# Side-chain replacements in a minibinder against an invasion associated locus B family protein

The target was an invasion associated locus B family protein from Sphingomonadales. Its site lay across β-strands bearing small, hydrophobic and polar side chains, bordered by loops with acidic residues.

Target sequence: MKFAKAAAVLLAVSTTAQAQESNWGYFQDETETKGVRLLQAGVVAENGAQLILKCEEPGETKVIGVVVTDVNLTGARPRPPERPVFLRFDNGGPKEVRWFYYPNSVIATNTKRNPLIGPFITQLADAKTLEVRLEPEKGSPVQIQFNVTGAREAIGRVFENCKDKNPLR

Starting 75-residue minibinder: MIELEFDVNEPVESEEAYVEKYIEQLWEYYRANGKAETDDLIVNTLLRASEKRDYRRAMLALREAFKERVAREAA

Backbone model:
């Protein structure tokens, strides 16, 4: 009987563990330094776009967010332009941020004037959906919808592997 | 248990050829392992191919053909 009350506590833990399946995939690559494995996490939208969390060199570089698309967003440029990206987490209001645009991706990274990774990670952690609108130099806006359920675990694993301070602690 | 592993460095002749090559193998993997394992296989392969546009596009075509196959068999 007394062990059954401890089992009731375990059932509460089981409920939280069963709250959701993660939609995140994980993969490891080698960095430029041999023997160092780089853990990346990502989700794939229905249209094939990807949201990826990664760093380039664990212990040396910080975690960034990357949205990959097949749509051409900009010409190749020596310095990527900072342009609008609109983010909507769950049923929240859309928020404009400015990310760096590459021909087929946009990158969220901190700058001296705009430490945007912390707020992005914090909003992502418990979200179920993330809607992203990208604005190419030419053509119509790109609308992407991600199922980001399970992001908290993905964030934790990537930040730990990258030896970067997790904004979620 | 049926194993299926994709090599993202495999050269891709065309999306149509890639789908023709893998659709039955992916279907059999699905039959043996279920939806969750198949979805994980596809997602993880797409993520490994994030910088390999031709491969990624071929895998996306395979995913769409597979989804159509699943819908047809459920009818």

Nothing here was measured; all structures and binding outcomes were computational predictions.

The binder began with two helices on the site. From helix 2, Leu46 rested on target Val44, Leu47 covered a patch including target Gly25 and Phe27, and Arg48 also leaned on that phenylalanine. From helix 3, Arg53, Arg56 and Arg57 formed salt bridges with target Asp70, while Arg63, Glu64 and Lys67 gathered around target Glu46. Each trial modified the parent, meaning the best design up to that point, and every replacement was in the binder.

## Trial 1: p.Asn44Glu and p.Arg48Met

With Glu44 and Met48 in helix 2, the design was far less likely to bind, by the model. Asn44 had hydrogen-bonded to the backbone of target Tyr26, and Arg48 had lain against target Phe27. The variant could not be placed reliably, leaving its contacts unknown.

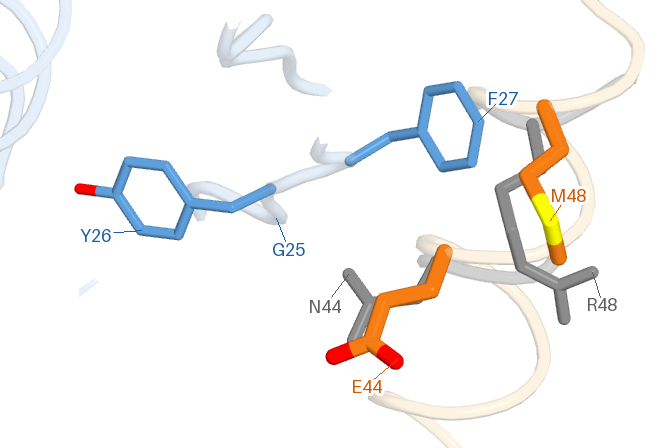
The p.Asn44Glu and p.Arg48Met replacements near target Tyr26 and Phe27, with old side chains gray, new ones orange and target residues blue. These views use one predicted model apiece and draw its polar contacts as dashes; a bond that most other predictions lack is treated as absent in the text.

## Trial 2: p.Arg53Lys and p.Leu60Phe

Lys53 and Phe60 in helix 3 scored about level with the parent and were not kept. In a shifted pose, Lys53 traded the salt bridge with target Asp70 for packing and a hydrogen bond to its backbone. Phe60 reached target Glu46 and Asn47 as well as Gly48, leucine's partner, but the broader contact came with no net gain.

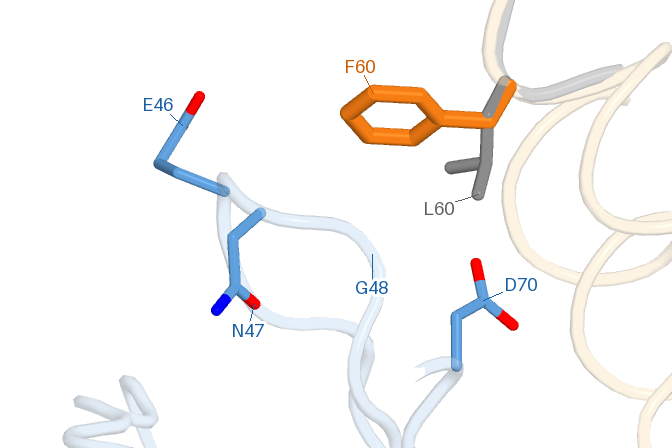
The p.Leu60Phe replacement with target Glu46, Asn47 and Gly48.

## Trial 3: p.Glu51Trp and p.Arg63His

Trp51 with His63 was expected to hurt badly. Glu51, in the loop between the two helices, had only grazed target Lys54, whereas Arg63 had hydrogen-bonded to the backbone of target Ala45 and Glu46. No trustworthy pose emerged; histidine's shorter reach or tryptophan's bulk could have been responsible.

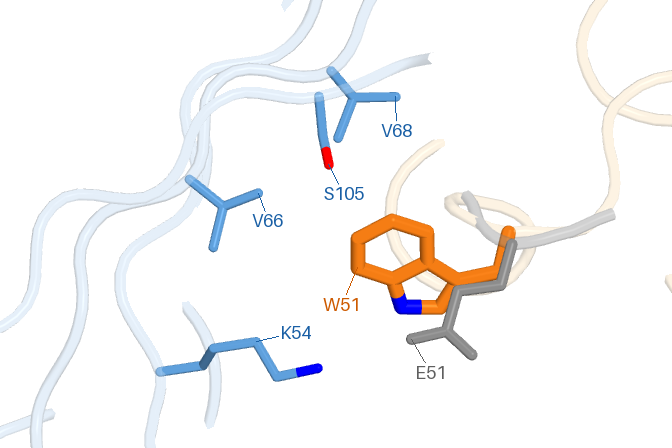
The p.Glu51Trp replacement with target Lys54, Val66, Val68 and Ser105.

## Trial 4: p.Leu46Ala and p.Arg57Ile

The Ala46 and Ile57 variant scored far below the parent, and its placement was uncertain. Alanine probably could not cover target Val44 as leucine had, and isoleucine had no charge to offer target Asp70. The two effects were not separable.

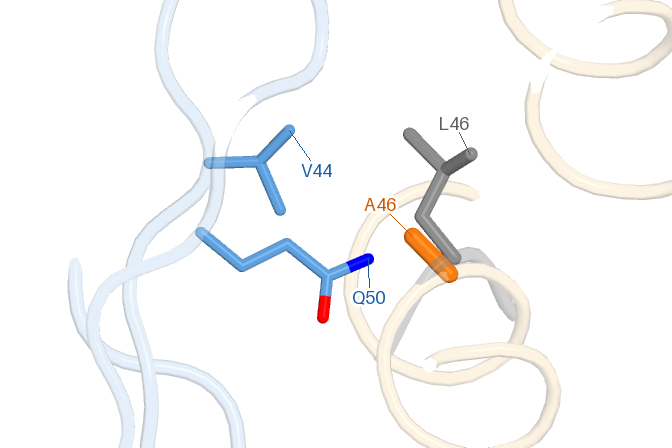
The p.Leu46Ala replacement beside target Val44 and Gln50.

## Trial 5: p.Arg48Leu and p.Lys67Asn

Introducing Leu48 and Asn67 made binding much less likely, by the model. The old side chains had met target Phe27 and formed a salt bridge with target Glu46, respectively. Losing positive charge near an acidic loop may have mattered, though there was no dependable pose to inspect.

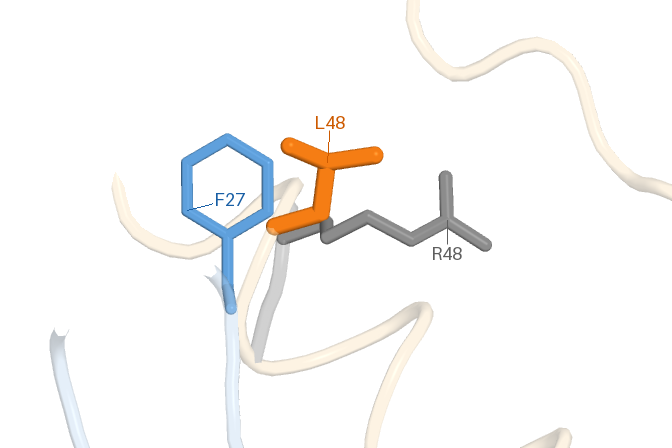
The p.Arg48Leu replacement beside target Phe27.

## Trial 6: p.Arg56Leu and p.Arg63Lys

The design with Leu56 and Lys63 was predicted to bind far more weakly and found no convincing position on the target. Leucine could not retain the salt bridge to target Asp70, and lysine may have been a poor substitute for arginine's backbone hydrogen bonds to target Ala45 and Glu46.

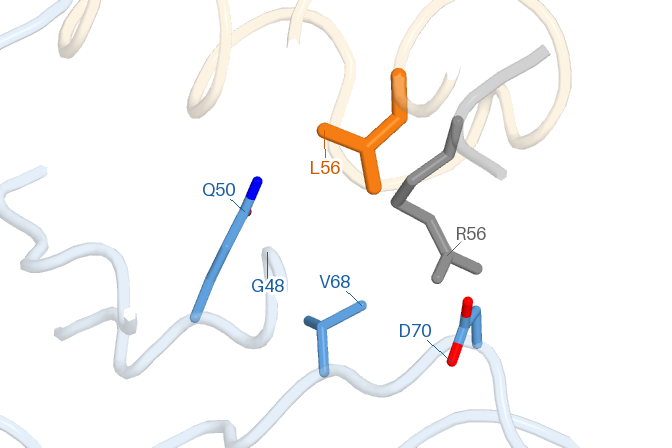
The p.Arg56Leu replacement among target Gly48, Gln50, Val68 and Asp70.

## Trial 7: p.Asp40Lys and p.Arg53Phe

Lys40 with Phe53 scored above the starting design, and this variant became the parent. Phe53 gave up the salt bridge to target Asp70 and settled against target Asn104. Position 40, in helix 2, made no stable contact before or after. Nearby, binder Val43 picked up target Val44, and Leu47 exchanged target Val44 and Gln50 for Tyr26 and Ala41. That repacking may have helped, but could not be assigned to either replacement.

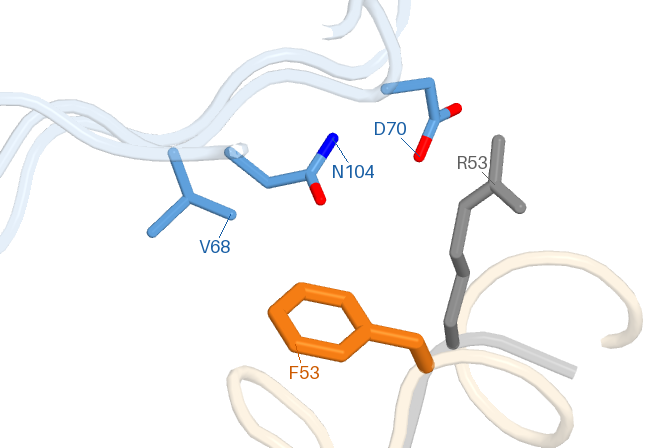
The p.Arg53Phe replacement near target Val68, Asp70 and Asn104.

## Trial 8: p.Asn44Asp and p.Lys67Ile

Together, Asp44 and Ile67 were expected to hurt greatly. Aspartate kept the hydrogen bond to the target Tyr26 backbone, while isoleucine lost the salt bridge to target Glu46. This pointed toward Lys67, although a cost from aspartate's new charge remained possible.

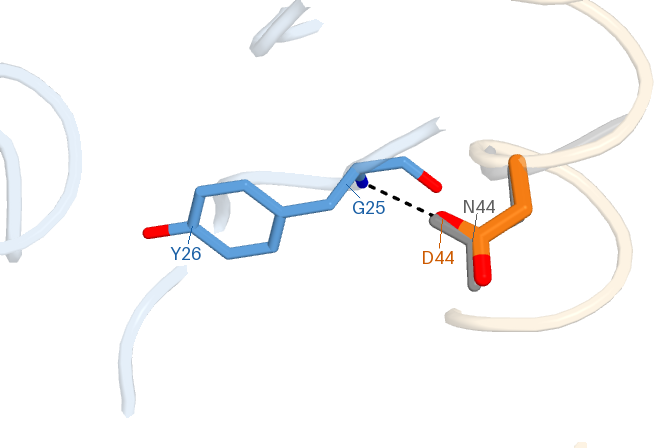
The p.Asn44Asp replacement beside target Gly25 and Tyr26.

## Trial 9: p.Arg48Gln and p.Phe53Val

Weaker binding was predicted for Gln48 with Val53. Glutamine still lay against target Phe27, but the short valine lost phenylalanine's contact with target Asn104. The hydrogen bond from the binder's Leu46 backbone to target Gln50 also disappeared, and either loss could have contributed.

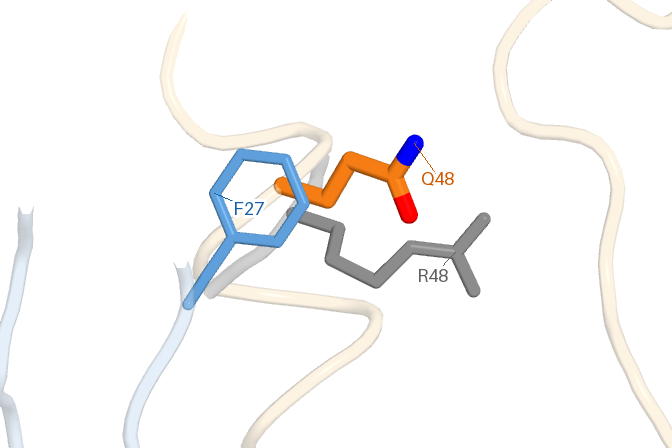
The p.Arg48Gln replacement beside target Phe27.

## Trial 10: p.Glu51Ala and p.Phe53Arg

Ala51 with a restored Arg53 was predicted to bind more tightly, and both were carried forward. In the parent, Glu51 had paired with target Lys54 but also sat near the like charge of target Glu56. Alanine touched neither, and Arg53 merely brushed target Asp70 and Asn104. Relief of repulsion plausibly outweighed the lost salt bridge, though arginine's charge may also have helped.

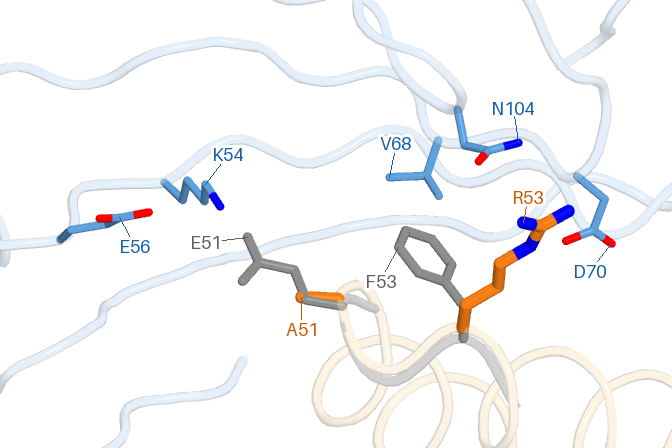
The p.Phe53Arg and p.Glu51Ala replacements with target Lys54, Glu56, Asp70 and Asn104.

## Trial 11: p.Arg56Val and p.Lys67Ser

Val56 and Ser67 scored far below the new parent. Arg56 had hydrogen-bonded to target Gln50 and the Gly48 backbone, lain against target Val68 and paired with target Asp70. Valine only skimmed target Gly48, serine lost the bridge to target Glu46, and the binder shifted. Short, neutral side chains seemed ill suited to reaching these acidic loops.

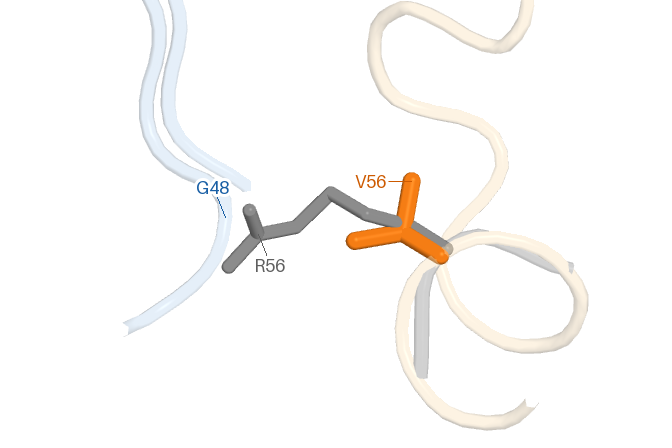
The p.Arg56Val replacement near target Gly48, with the old binder laid onto the new pose.

## Trial 12: p.Arg63Lys and p.Glu64Lys

Lysines at both 63 and 64 left the design far less likely to bind, by the model. Neither held a target contact. Glu64's unfavorable approach to target Glu46 was gone, but so were Arg63's hydrogen bonds, and as the pose moved, Leu47 lost target Tyr26 and its backbone bond to target Gln40. Arginine's branched hydrogen-bond donor group probably mattered more than charge alone.

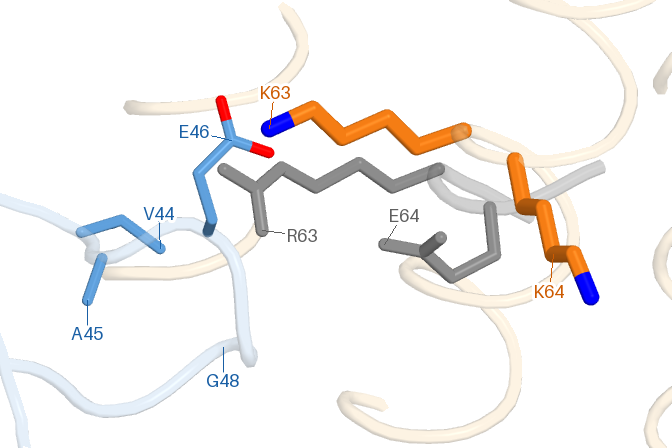
The p.Arg63Lys and p.Glu64Lys replacements near target Ala45 and Glu46.

## Trial 13: p.Arg56Leu and p.Arg63Lys

Repeated on the current parent, Leu56 with Lys63 was again expected to hurt severely. This time a shifted pose was available: leucine made only glancing contact with target Gly48 and Gln50, and lysine engaged nothing consistently. The loss of both arginines' polar networks was the likely cause.

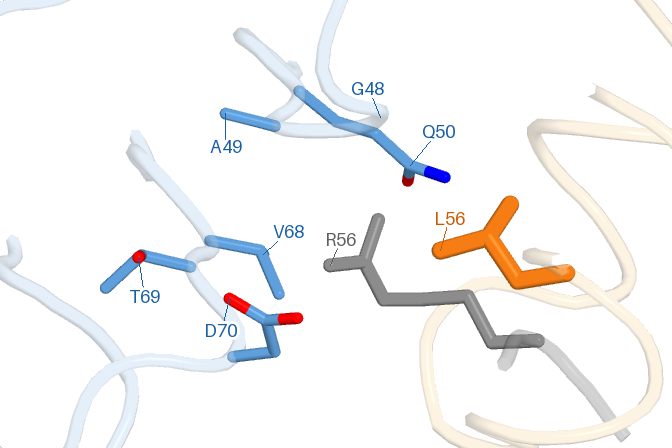
The p.Arg56Leu replacement with target Gly48, Gln50, Val68 and Asp70.

## Trial 14: p.Glu37Ala and p.Asp54Pro

Ala37 in helix 2 and Pro54 in helix 3 were expected to help, giving a new parent. Neither position had a stable target contact in either design, so direct contacts did not explain the gain. Binder Glu64 no longer sat close to target Glu46. Removing two negative charges, or stiffening the start of helix 3 with proline, might have acted indirectly.

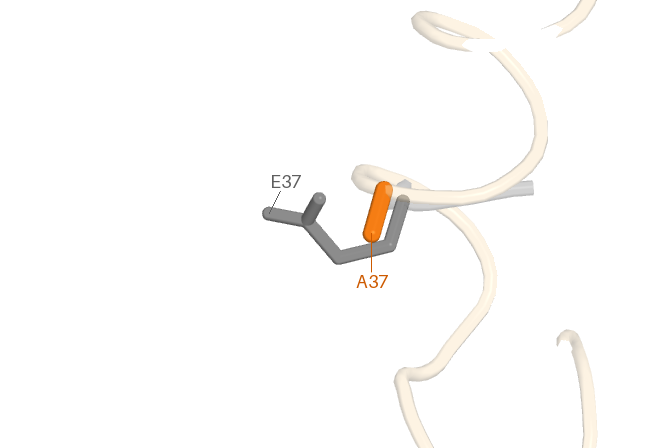
The p.Glu37Ala replacement, with no target residue close enough to draw.

## Trial 15: p.Tyr18Phe and p.Val70Ala

Phe18 in helix 1 and Ala70 in helix 3 left predicted binding essentially unchanged, and the parent was retained. Binder Val43 gained a contact with target Gly25, but neither replaced position engaged the target before or after, consistent with the neutral result.

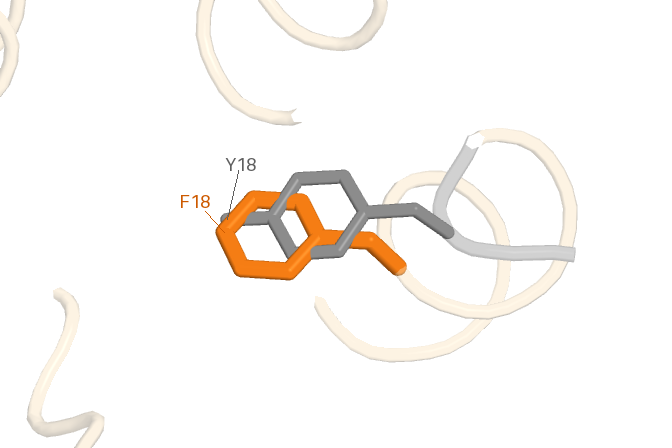
The p.Tyr18Phe replacement, with no target residue near enough to show.

## Trial 16: p.Leu47Ala and p.Arg56Leu

Much weaker binding was predicted with Ala47 and Leu56, and no reliable complex was obtained. The parent's Leu47 had spread across target Gly25, Tyr26, Phe27, Gln40, Ala41 and Ile52. Alanine presumably left that patch underfilled, while Leu56 could not reproduce arginine's polar contacts.

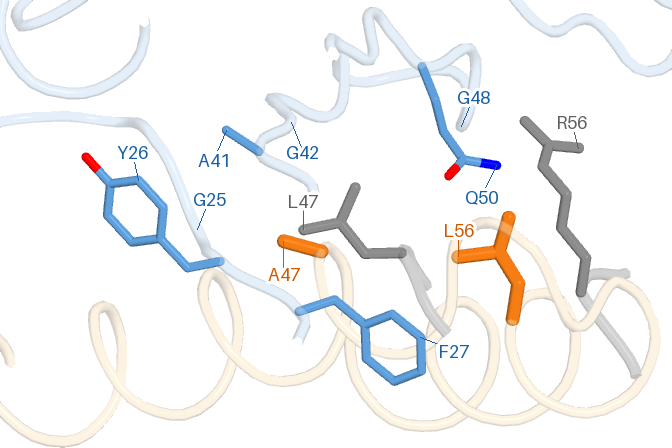
The p.Leu47Ala and p.Arg56Leu replacements with target Gly25, Tyr26, Phe27, Gly48 and Gln50.

## Trial 17: p.Leu47Gln and p.Leu60Glu

The Gln47 and Glu60 variant scored far below the parent, with no well-defined pose. The leucines had covered the strand patch and target Gly48, respectively. Burying an amide and a carboxylate there would probably have cost hydration, and Glu60 added negative charge near the target's Glu46 loop.

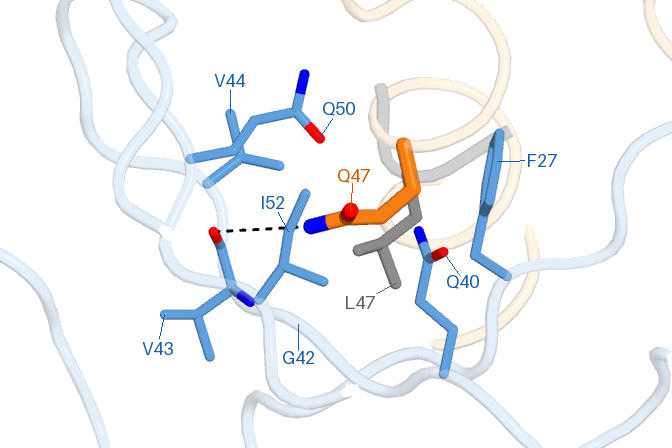
The p.Leu47Gln replacement among target Phe27, Gln40, Val44, Gln50 and Ile52.

## The resulting design

The best design came from trial 14, carrying p.Glu37Ala, p.Asp40Lys, p.Glu51Ala and p.Asp54Pro. It scored far above the start, with a confidently predicted interface. In this complex, Lys40 hydrogen-bonded to the backbone of target Trp24, and Arg53 to target Asn104 and the Asp70 backbone.

Final sequence: MIELEFDVNEPVESEEAYVEKYIEQLWEYYRANGKAATDKLIVNTLLRASAKRPYRRAMLALREAFKERVAREAA

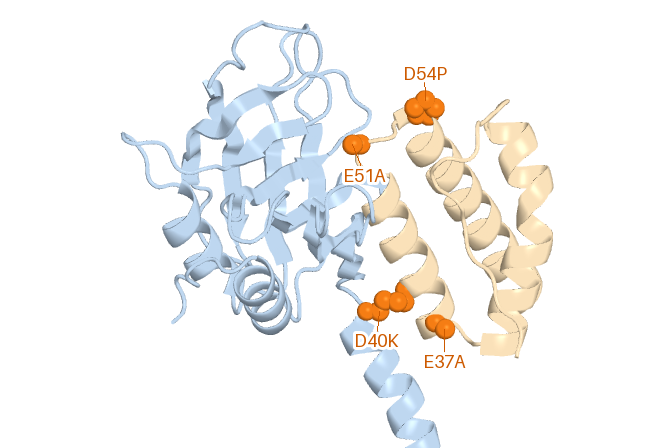
The final complex, with the target pale blue, the binder pale orange and side chains that differ from the start as orange spheres.

## What the predictions favored

Over the target's strands, the predictions favored hydrophobic packing from helix 2, centered on Leu47 and supported by Val43 and Leu46. Beside these, neutral Asn44 bonded to the target backbone and long Arg48 lay against target Phe27.

Along the acidic loops, they favored long, basic side chains from helix 3: Arg56 for target Gln50 and Asp70, Arg63 for the backbone of target Ala45 and Glu46, and Lys67 for that glutamate's charge. Binder position 60 suited a hydrophobic residue, while 53 accommodated arginine, lysine or phenylalanine.

Every gain included removing an acidic binder residue outside the interface core. The predictions disfavored shrinking the central leucines or making them polar, adding acids to the contact face, and exchanging Arg56, Arg63 or Lys67, even with lysine at 63. Because replacements came in pairs, these preferences for individual positions remained inferences.